The target is a dinitrogenase iron-molybdenum cofactor biosynthesis domain-containing protein from Shuttleworthia, and the chain used here may be only one domain of it. Its family is linked to assembly of the metal cofactor of nitrogenase. The binder is a 72-residue helical minibinder.

Target sequence: MPDRRIPMGLNYVAVTYDAGKPIPRFEKASYFNIYYVKAGKYSHGQMLSTLDIPADQLVDQLTAMRIKRVIARDFAPKSMALLRKAGIEFYGFSGGTDAAIAAYTRGELSPL

Starting binder sequence: SSSELERIKRRLRREYLRTRRRQRREFRRTSRSAPPGKKEEAREWYREVAESAAELFEGQVRFYARLLRKRQ

Predicted complex (target, then binder):
């Protein structure tokens, strides 16, 4: 059996996204903006579409991509329960996607 | 189902390649402007960024494959 990798890479943070508007509620997002974060530094990675994904499958989408942190305007109770069960930390924020990830990276957000 | 997955894979691959082209441009810009002592740090960062982009692409493919199977 070859060597197993020890996870040492970037942290992934998903931020809900609707173009040109403040970040939306978790269940109403059209996209996730994925940011790569390490040691107080971040970079925009890519957008993931949610348009063809049922709301009750969004947490599975994050899990499949090994995303452990998500920021949205707010979260419905069922989504919060699913996120907790999946071991995904979640954060509320009012503002734009760049402001959200900047606040997260500066340690200004507390998990819900 | 099978043809839908193939359409989704093609879209995801286009988005992935677009992301990689943007990341390479950012790397070249960052590396060119970096002081000599910071050029290796830039290379390491963008190597990790490239690996992460590939991981996310592969994860999306796995997710959609599973999602479409659940609909059967």

The site on the target is mostly strand, spanning Tyr12, Ile34 to Lys38 and Lys41 to Ser49, flanked by a loop at Asp52 to Pro54 and a helix carrying Asp60, Gln61, Ala64 and Met65. It offers three kinds of surface: a greasy, aromatic middle (Tyr12, Ile34, Tyr36, Leu48, Met65), a basic patch (Lys38, Lys41) and two acidic points (Asp52, Asp60).

The starting binder meets this site with two helices. On helix 2, Trp45 covers the target's Lys38 to Ser43 region, Leu56 sits in the greasy middle, and Phe63, Tyr64 and Leu67 line the loop. On helix 1, Arg11 pairs with the target's Asp52, and Arg22 bonds to the backbone of His44 and Gly45.

Nobody has measured any of this binding; the structures and the verdicts below are all computed predictions.

Each variant is compared with the template, meaning the best design so far.

## Variant 1: A53Y

Ala53, on helix 2 of the binder, only grazed the target's Tyr36 and Gln46. The replacement put a large aromatic residue there.

The variant underperformed the template in silico, so Ala53 stayed. Tyr53 did gain contacts: its side chain bonded to the backbone of the target's Ile34, His44 and Gln46. Meanwhile the binder's Arg22 lost its bond to the backbone of His44, and Val49 shifted from Tyr36 to Ser43. A likely reason is that the bulk of tyrosine disturbed neighbors that were already well placed.

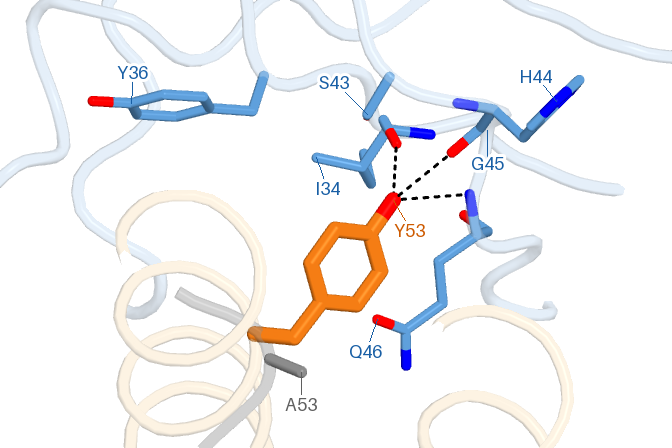
Close-up of A53Y, with the old side chain in gray, the new one in orange and target residues including Ile34, Tyr36, His44 and Gln46 in blue. Each close-up shows one of several predicted models, with close polar atoms joined by dashes; the description keeps to bonds found in a majority of the models.

## Variant 2: K70Y

Lys70, near the end of helix 2, made a salt bridge with the target's Asp60 and a hydrogen bond to Gln57. Tyrosine removes the positive charge.

The predicted effect was close to neutral, and the template did not change. Tyr70 held no steady contact with the target. Elsewhere, the binder's Glu41 paired with the target's Lys41, while Ser52 lost its contact with Tyr36. Perhaps the Lys70 pairing contributed little in this template.

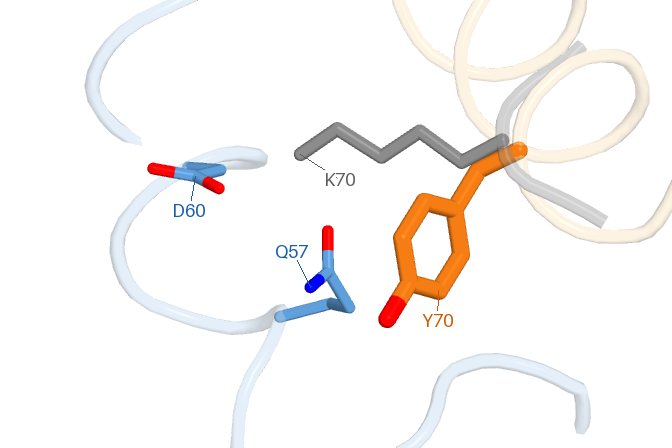
Close-up of K70Y beside the target's Gln57 and Asp60.

## Variant 3: S52W/Q60Y

Both replacements were on helix 2 and both added an aromatic ring. Ser52 bonded to the target's Tyr12 and touched Tyr36. Gln60 bonded to Gln46 and lay against Leu48 and Met65.

This pair was predicted to weaken binding, and neither replacement was kept. Trp52 spread over the target's Tyr12, Ile34, Tyr35, Tyr36, Ser43 and Gln46, and Tyr60 bonded to Gln61 and to the backbone of Ser49. The binder's Leu56 lost Tyr12, and Arg22 lost the backbone of His44. More contact did not mean a better prediction; crowding is a plausible cause, though the pair cannot be split.

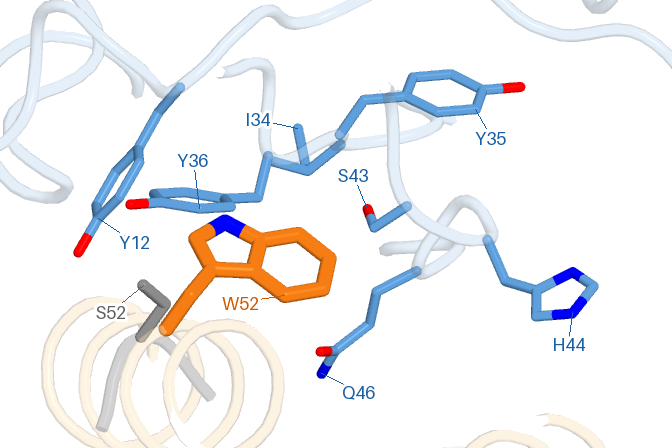
Close-up of S52W among target residues including Tyr12, Ile34, Tyr36 and Gln46.

## Variant 4: S52A

The same Ser52 was replaced alone, this time by a smaller, nonpolar residue. At stake was its hydrogen bond to the target's Tyr12.

The variant outperformed the template in silico, and Ala52 was carried forward. Ala52 kept only its contact with Tyr12. On helix 1, Arg11 now bonded to the target's Ser49 and Thr19 to Gln46, while Arg22 lost the backbone of Gly45. The likely reason is that a small nonpolar side chain suits a spot beside the target's tyrosines.

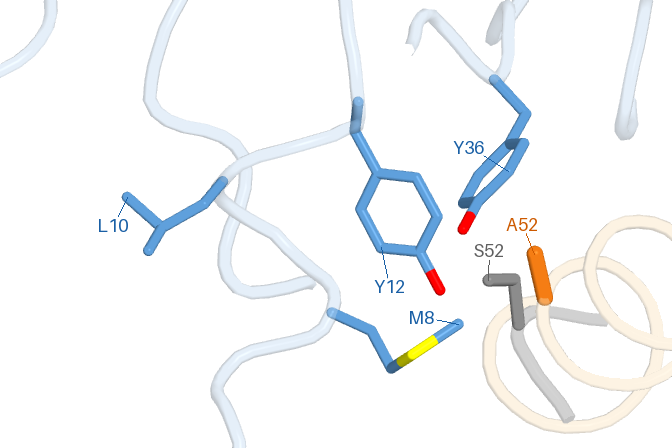
Close-up of S52A near the target's Met8, Leu10, Tyr12 and Tyr36.

## Variant 5: W45F/Y64E

In the new template, Trp45 lay across the target's Tyr36, Lys38, Lys41 and Tyr42 and bonded to Ser43. Tyr64 bonded to the backbone of Ser49 and Leu51 and rested on Leu51 and Ile53. One replacement kept an aromatic ring; the other swapped a ring for a negative charge.

The outcome was roughly level with the template, which stayed as it was. Phe45 kept everything except Ser43, whereas Glu64 kept no steady contact. The binder's Gln23 and Glu26 picked up the backbone of His44. Phenylalanine probably serves at position 45 because it is still flat and aromatic, though Glu64 was tested alongside it.

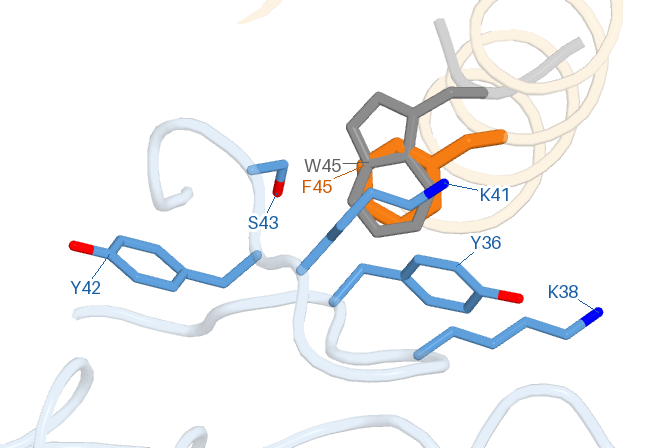
Close-up of W45F beside the target's Tyr36, Lys38, Lys41, Tyr42 and Ser43.

## Variant 6: T19E

Thr19, on helix 1, touched the target's Gln46 and hydrogen-bonded to it. Glutamate is longer and negatively charged.

The predicted effect was negative, and Thr19 was retained. Glu19 lost Gln46 and touched only Gly45, while the binder's Arg22 let go of His44. The new charge found no partner on the target, which may be why it did not pay.

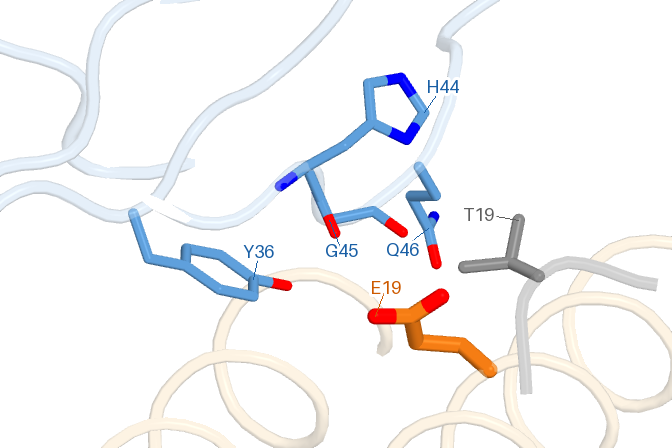
Close-up of T19E near the target's Tyr36, His44, Gly45 and Gln46.

## Variant 7: W45D

Trp45 was replaced again, now alone and by a small acidic residue facing the target's basic patch.

The variant underperformed in silico, and Trp45 remained in the template. Asp45 did form a salt bridge with the target's Lys38, but the contacts with Tyr36, Lys41, Tyr42 and Ser43 were gone. One charge pair probably could not replace the broad aromatic surface.

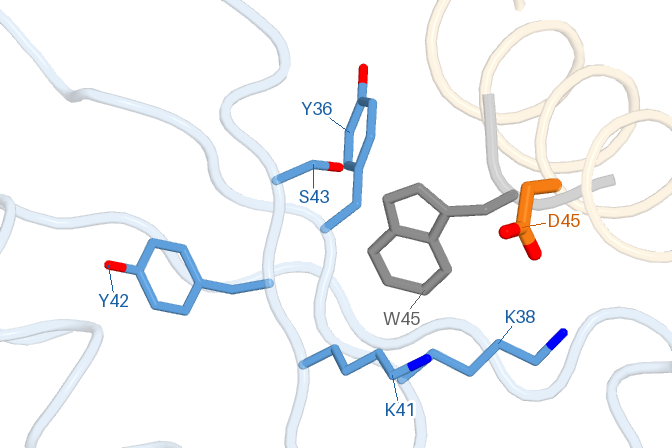
Close-up of W45D beside the target's Tyr36, Lys38, Lys41, Tyr42 and Ser43.

## Variant 8: Y16W

Tyr16, on helix 1, brushed against the target's Gln46 and little else. The replacement exchanged one aromatic residue for a larger one.

It was predicted to weaken binding, and Tyr16 stayed. Trp16 met Gln46 just as lightly as before. The binder's Arg11 and Thr19 lost their hydrogen bonds to the target's Ser49 and Gln46, but the same losses accompanied the neutral W45F/Y64E, so the contacts do not explain this result.

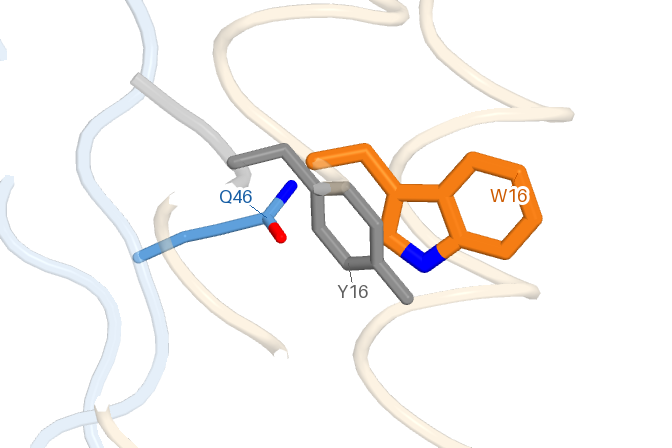
Close-up of Y16W near the target's Gln46.

## Variant 9: W45L/G59M

Here Trp45 gave way to a greasy but non-aromatic residue, and Gly59, which lightly touched the target's Met65, gained a long side chain.

The pair ranked below the template and was dropped. Leu45 held no steady contact with the target, while Met59 reached Met65 and Arg66. The binder's Thr19 and Gln23 also lost hydrogen bonds, to Gln46 and to the backbone of Gly45. Leucine lacks tryptophan's flat aromatic face, a likely part of the cost, though Met59 may share it.

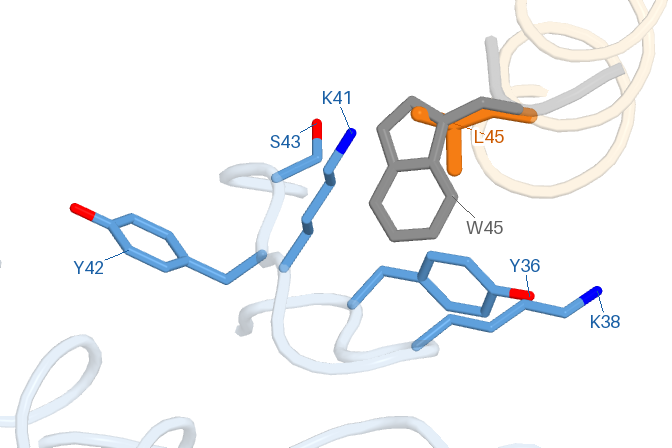
Close-up of W45L beside the target's Tyr36, Lys38, Lys41, Tyr42 and Ser43.

## Variant 10: Q60H/Y64F

Gln60 bonded to the backbone of the target's Met47 and lay on Leu48. Tyr64 bonded to the backbone of Ser49 and Leu51 and touched Leu51 and Ile53. The second replacement removed only a hydroxyl group.

In silico, this variant underperformed by a wide margin, and neither change was kept. His60 touched Leu48 and Met65 but lost the backbone bond; Phe64 had no steady contact at all. Glu64 had lost the same contacts earlier without a clear penalty, so the contacts at position 64 alone do not account for the size of the drop.

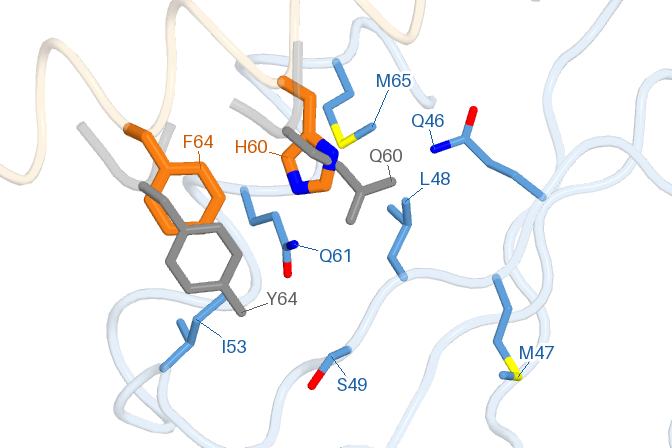
Close-up of Q60H and Y64F near target residues including Met47, Leu48, Ser49, Ile53 and Met65.

## Variant 11: Q23L/K70R

Gln23, on helix 1, bonded to the backbone of the target's Gly45. Lys70 now only skimmed Gln57. The replacements made position 23 greasy and kept position 70 positive.

The pair was predicted to strengthen binding, and both replacements entered the template. Leu23 made only light contact with the target's Ser43 and His44. Arg70 bonded to Gln57 and formed a salt bridge with Asp60, and the binder's Trp45 reached Leu10. The opposite charges of Arg70 and Asp60 offer a plausible reason, but the two replacements were never separated.

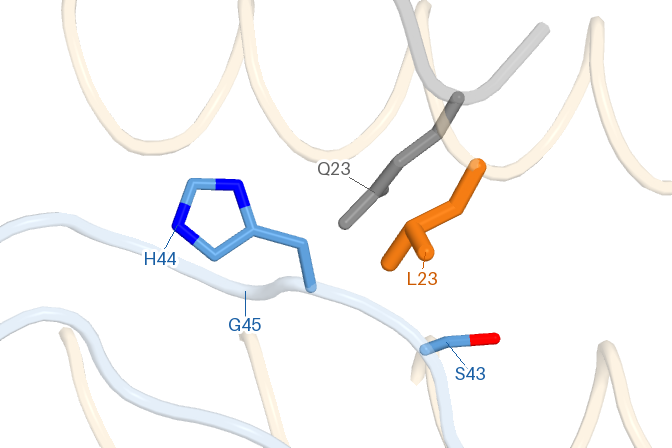
Close-up of Q23L near the target's Ser43, His44 and Gly45.

## Variant 12: L23S/F57R

Leu23 grazed the target's Ser43 and His44, and Phe57, on helix 2, grazed Gln46. Both greasy residues were replaced, one by a small polar residue and the other by a charged one.

The predicted effect was strongly negative, and the template was left alone. Neither new side chain held the target. The binder's Trp45 lost its bond to Ser43, and Ala53 lost Tyr36 along with its own backbone's bond to Gln46. Giving up two nonpolar side chains may have been costly, but which one mattered more is unknown.

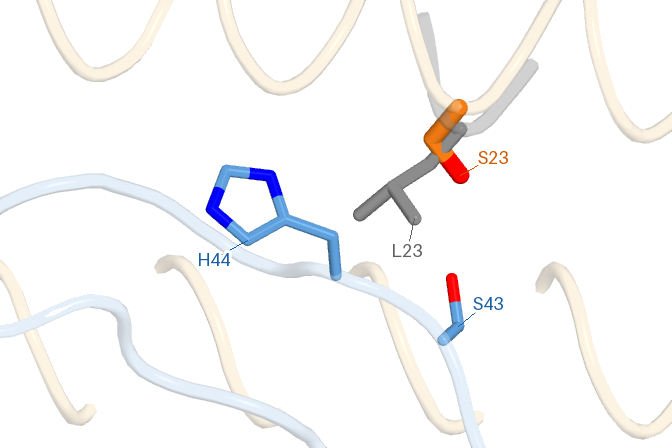
Close-up of L23S near the target's Ser43 and His44.

## Variant 13: V49I/Y64K

Val49 touched the target's Tyr36. Tyr64 now bonded to Asp52 and rested on Asp52 and Ile53. The first replacement was slightly larger; the second traded a ring for a positive charge.

The variant ranked worse than the template, which kept Val49 and Tyr64. Ile49 still met Tyr36, and Lys64 formed a salt bridge with Asp52 but lost Ile53. The binder's Arg70 also lost its salt bridge with Asp60. The contacts do not show which replacement did the harm.

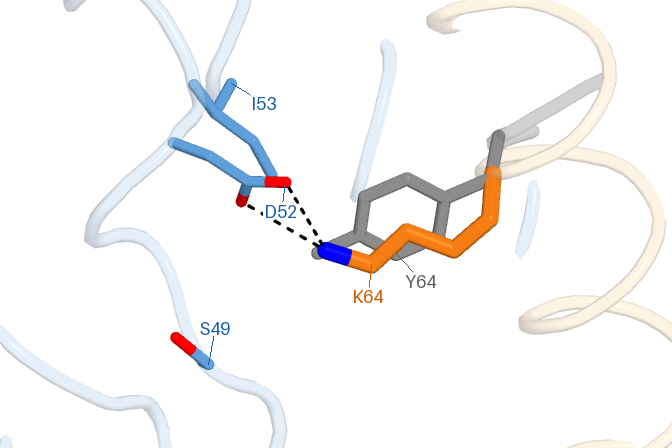
Close-up of Y64K near the target's Ser49, Asp52 and Ile53.

## Variant 14: A53V

Ala53 touched the target's Tyr36, and its backbone bonded to Gln46. Valine is a modest increase in size.

No clear change was predicted, so Ala53 was kept. Val53 touched both Tyr36 and Gln46, but the backbone bond was lost. The gain in nonpolar contact may have balanced that loss.

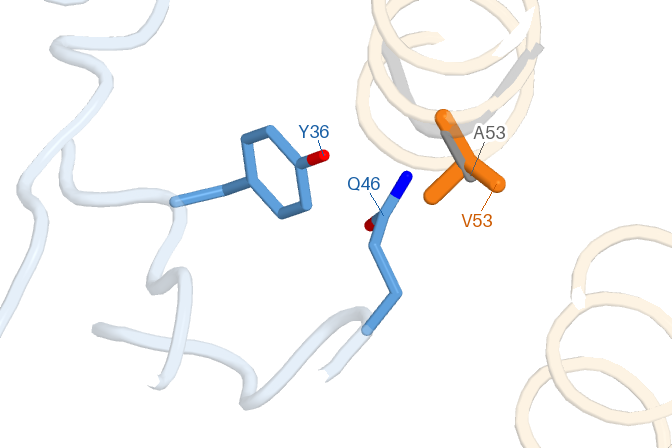
Close-up of A53V near the target's Tyr36 and Gln46.

## Variant 15: K9R

Lys9, on helix 1, had no steady contact with the target. Arginine keeps the positive charge.

The two designs came out about equal, and Lys9 stayed. Arg9 did not reach the target either, so a neutral result is unsurprising.

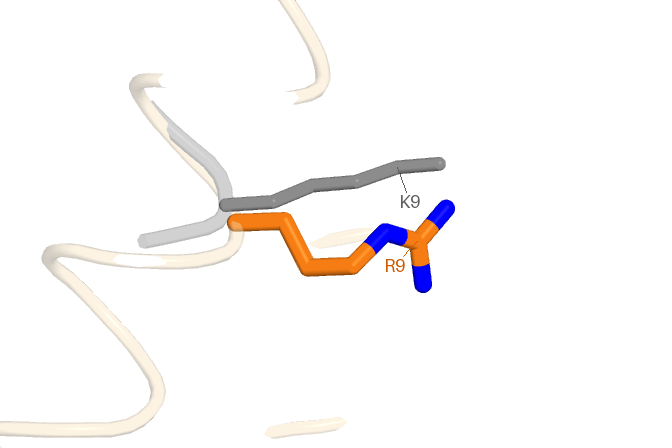
Close-up of K9R, with no target residue close enough to be drawn.

## Variant 16: S31Y/L56T

Ser31, at the end of helix 1, had no steady contact with the target. Leu56 sat against Ile34, Gln46, Leu48 and Met65. One replacement added a ring away from the contacts; the other put a smaller, partly polar residue in the greasy middle.

The variant outperformed the template in silico, and both replacements were carried forward. Thr56 bonded to the target's Tyr36 and kept Gln46 and Met65, giving up Ile34 and Leu48. Tyr31 still touched nothing. Threonine's ability to bond to a tyrosine while staying compact may have helped, but the share due to Tyr31 is unknown.

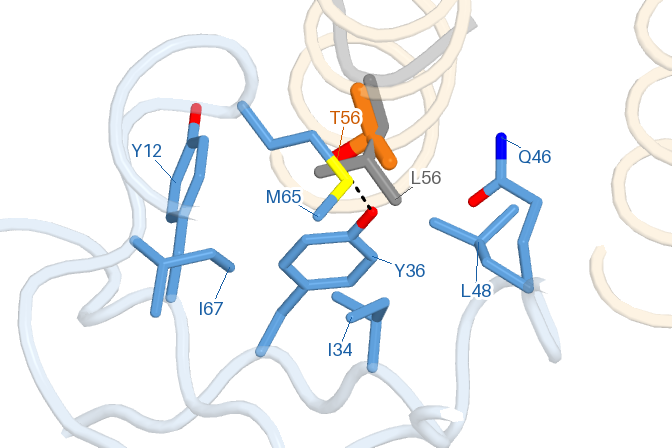
Close-up of L56T near target residues including Ile34, Tyr36, Gln46, Leu48 and Met65.

## Variant 17: V49L/T56L

This variant restored leucine at position 56 and enlarged Val49, which touched the target's Tyr36 and Ser43.

Binding was predicted to weaken greatly, and the template held. Leu49 kept the same two contacts. Leu56 regained Ile34 but lost the bond to Tyr36. On helix 1, Arg11 lost Asp52, and Thr19 lost Gly45 and Gln46. Added bulk at two neighboring places may have shifted the helices, with the blame undivided.

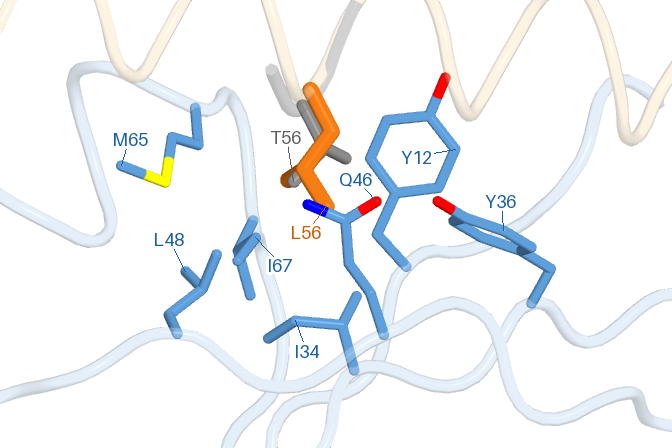
Close-up of T56L near target residues including Ile34, Tyr36, Gln46, Leu48 and Met65.

## Variant 18: R11A/E15P

Arg11, on helix 1, made a salt bridge with the target's Asp52. Glu15 lightly touched Gln46, Met47 and Leu48. The replacements removed both charges.

The prediction barely moved, and neither replacement was adopted. Ala11 had no steady contact, and Pro15 only skimmed Gln46. The binder's Trp45 lost Ser43 and Thr56 lost Gln46. The Asp52 salt bridge may therefore add little, unless Pro15 offset its loss.

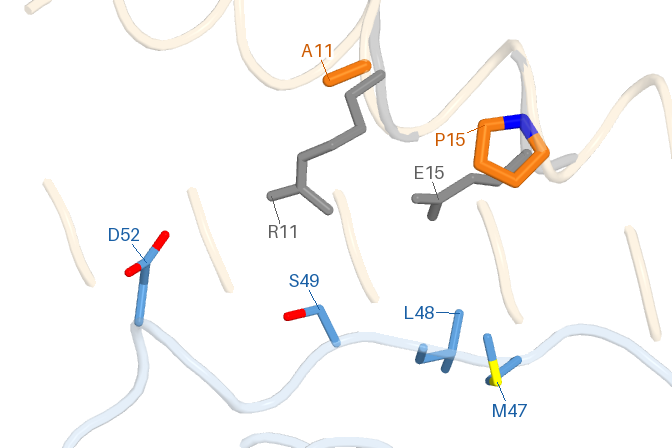
Close-up of R11A and E15P near the target's Met47, Leu48, Ser49 and Asp52.

## Variant 19: Y16Q/G59F

Tyr16 brushed the target's Gln46, and Gly59 brushed Ala64. One replacement removed a ring; the other added one where there had been no side chain.

The predicted effect was negative, and the template stood. Gln16 touched Gln46 as lightly as tyrosine had. Phe59 reached Met65 and Arg66, but Arg11 lost Asp52, Ala53's backbone lost Gln46, and Thr56 lost Met65. A bulky group at position 59 may have upset its surroundings, though Gln16 could also be involved.

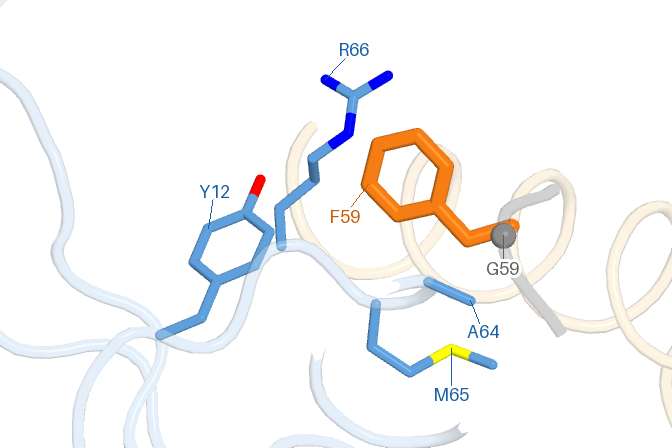
Close-up of G59F near the target's Tyr12, Ala64, Met65 and Arg66.

## The best design

The best design overall was the template set by S31Y/L56T. It carries Leu23, Tyr31, Ala52, Thr56 and Arg70, and it is predicted to be far better than the starting binder.

Final binder sequence: SSSELERIKRRLRREYLRTRRRLRREFRRTYRSAPPGKKEEAREWYREVAEAAAETFEGQVRFYARLLRRRQ

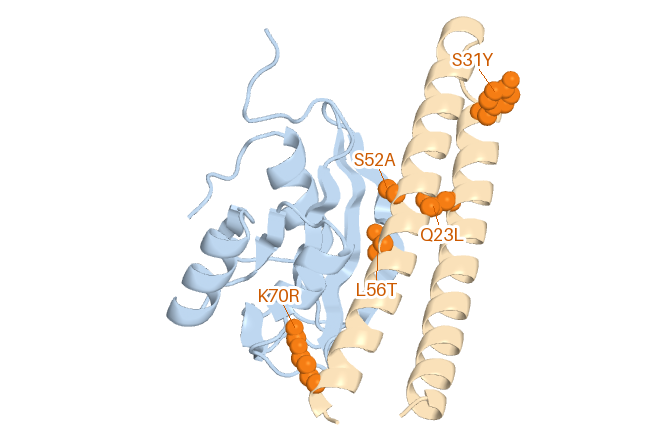
The whole final complex, with the target in pale blue, the binder in pale orange and the side chains that differ from the start as orange spheres.

## What this target wants from a binder

The predictions favor a broad aromatic residue at position 45, against the target's Lys38, Lys41 and Tyr42. Tryptophan was never beaten there, phenylalanine came close in a pair, and aspartate alone fell short despite its salt bridge.

Where helix 2 crosses the target's Tyr12 and Tyr36, small side chains are favored. Ala52 has the clearest support, since it was tested alone. At position 53, alanine and valine were about equal, and tyrosine was worse. Thr56 and Val49 fit the same pattern, but only from paired replacements. Gly59 is best left alone: both larger residues gained contacts there, yet ranked worse in their pairs.

On helix 1, Thr19 suits the target's Gln46 better than glutamate does. Leu23 appears in the best design, with its own share unproven. Tyr16 is worth keeping, for reasons the contacts do not reveal.

Near the acidic points, Arg70 suits Asp60, but the evidence for charge is mixed: losing the pairing at position 70 or 11 cost little in the variants tried. Gln60 and Tyr64 are sensible to keep, though every test of them was paired.

Above all, avoid judging a replacement by how many contacts it gains. Large residues in tight places and isolated new charges often reached the target and still ranked lower.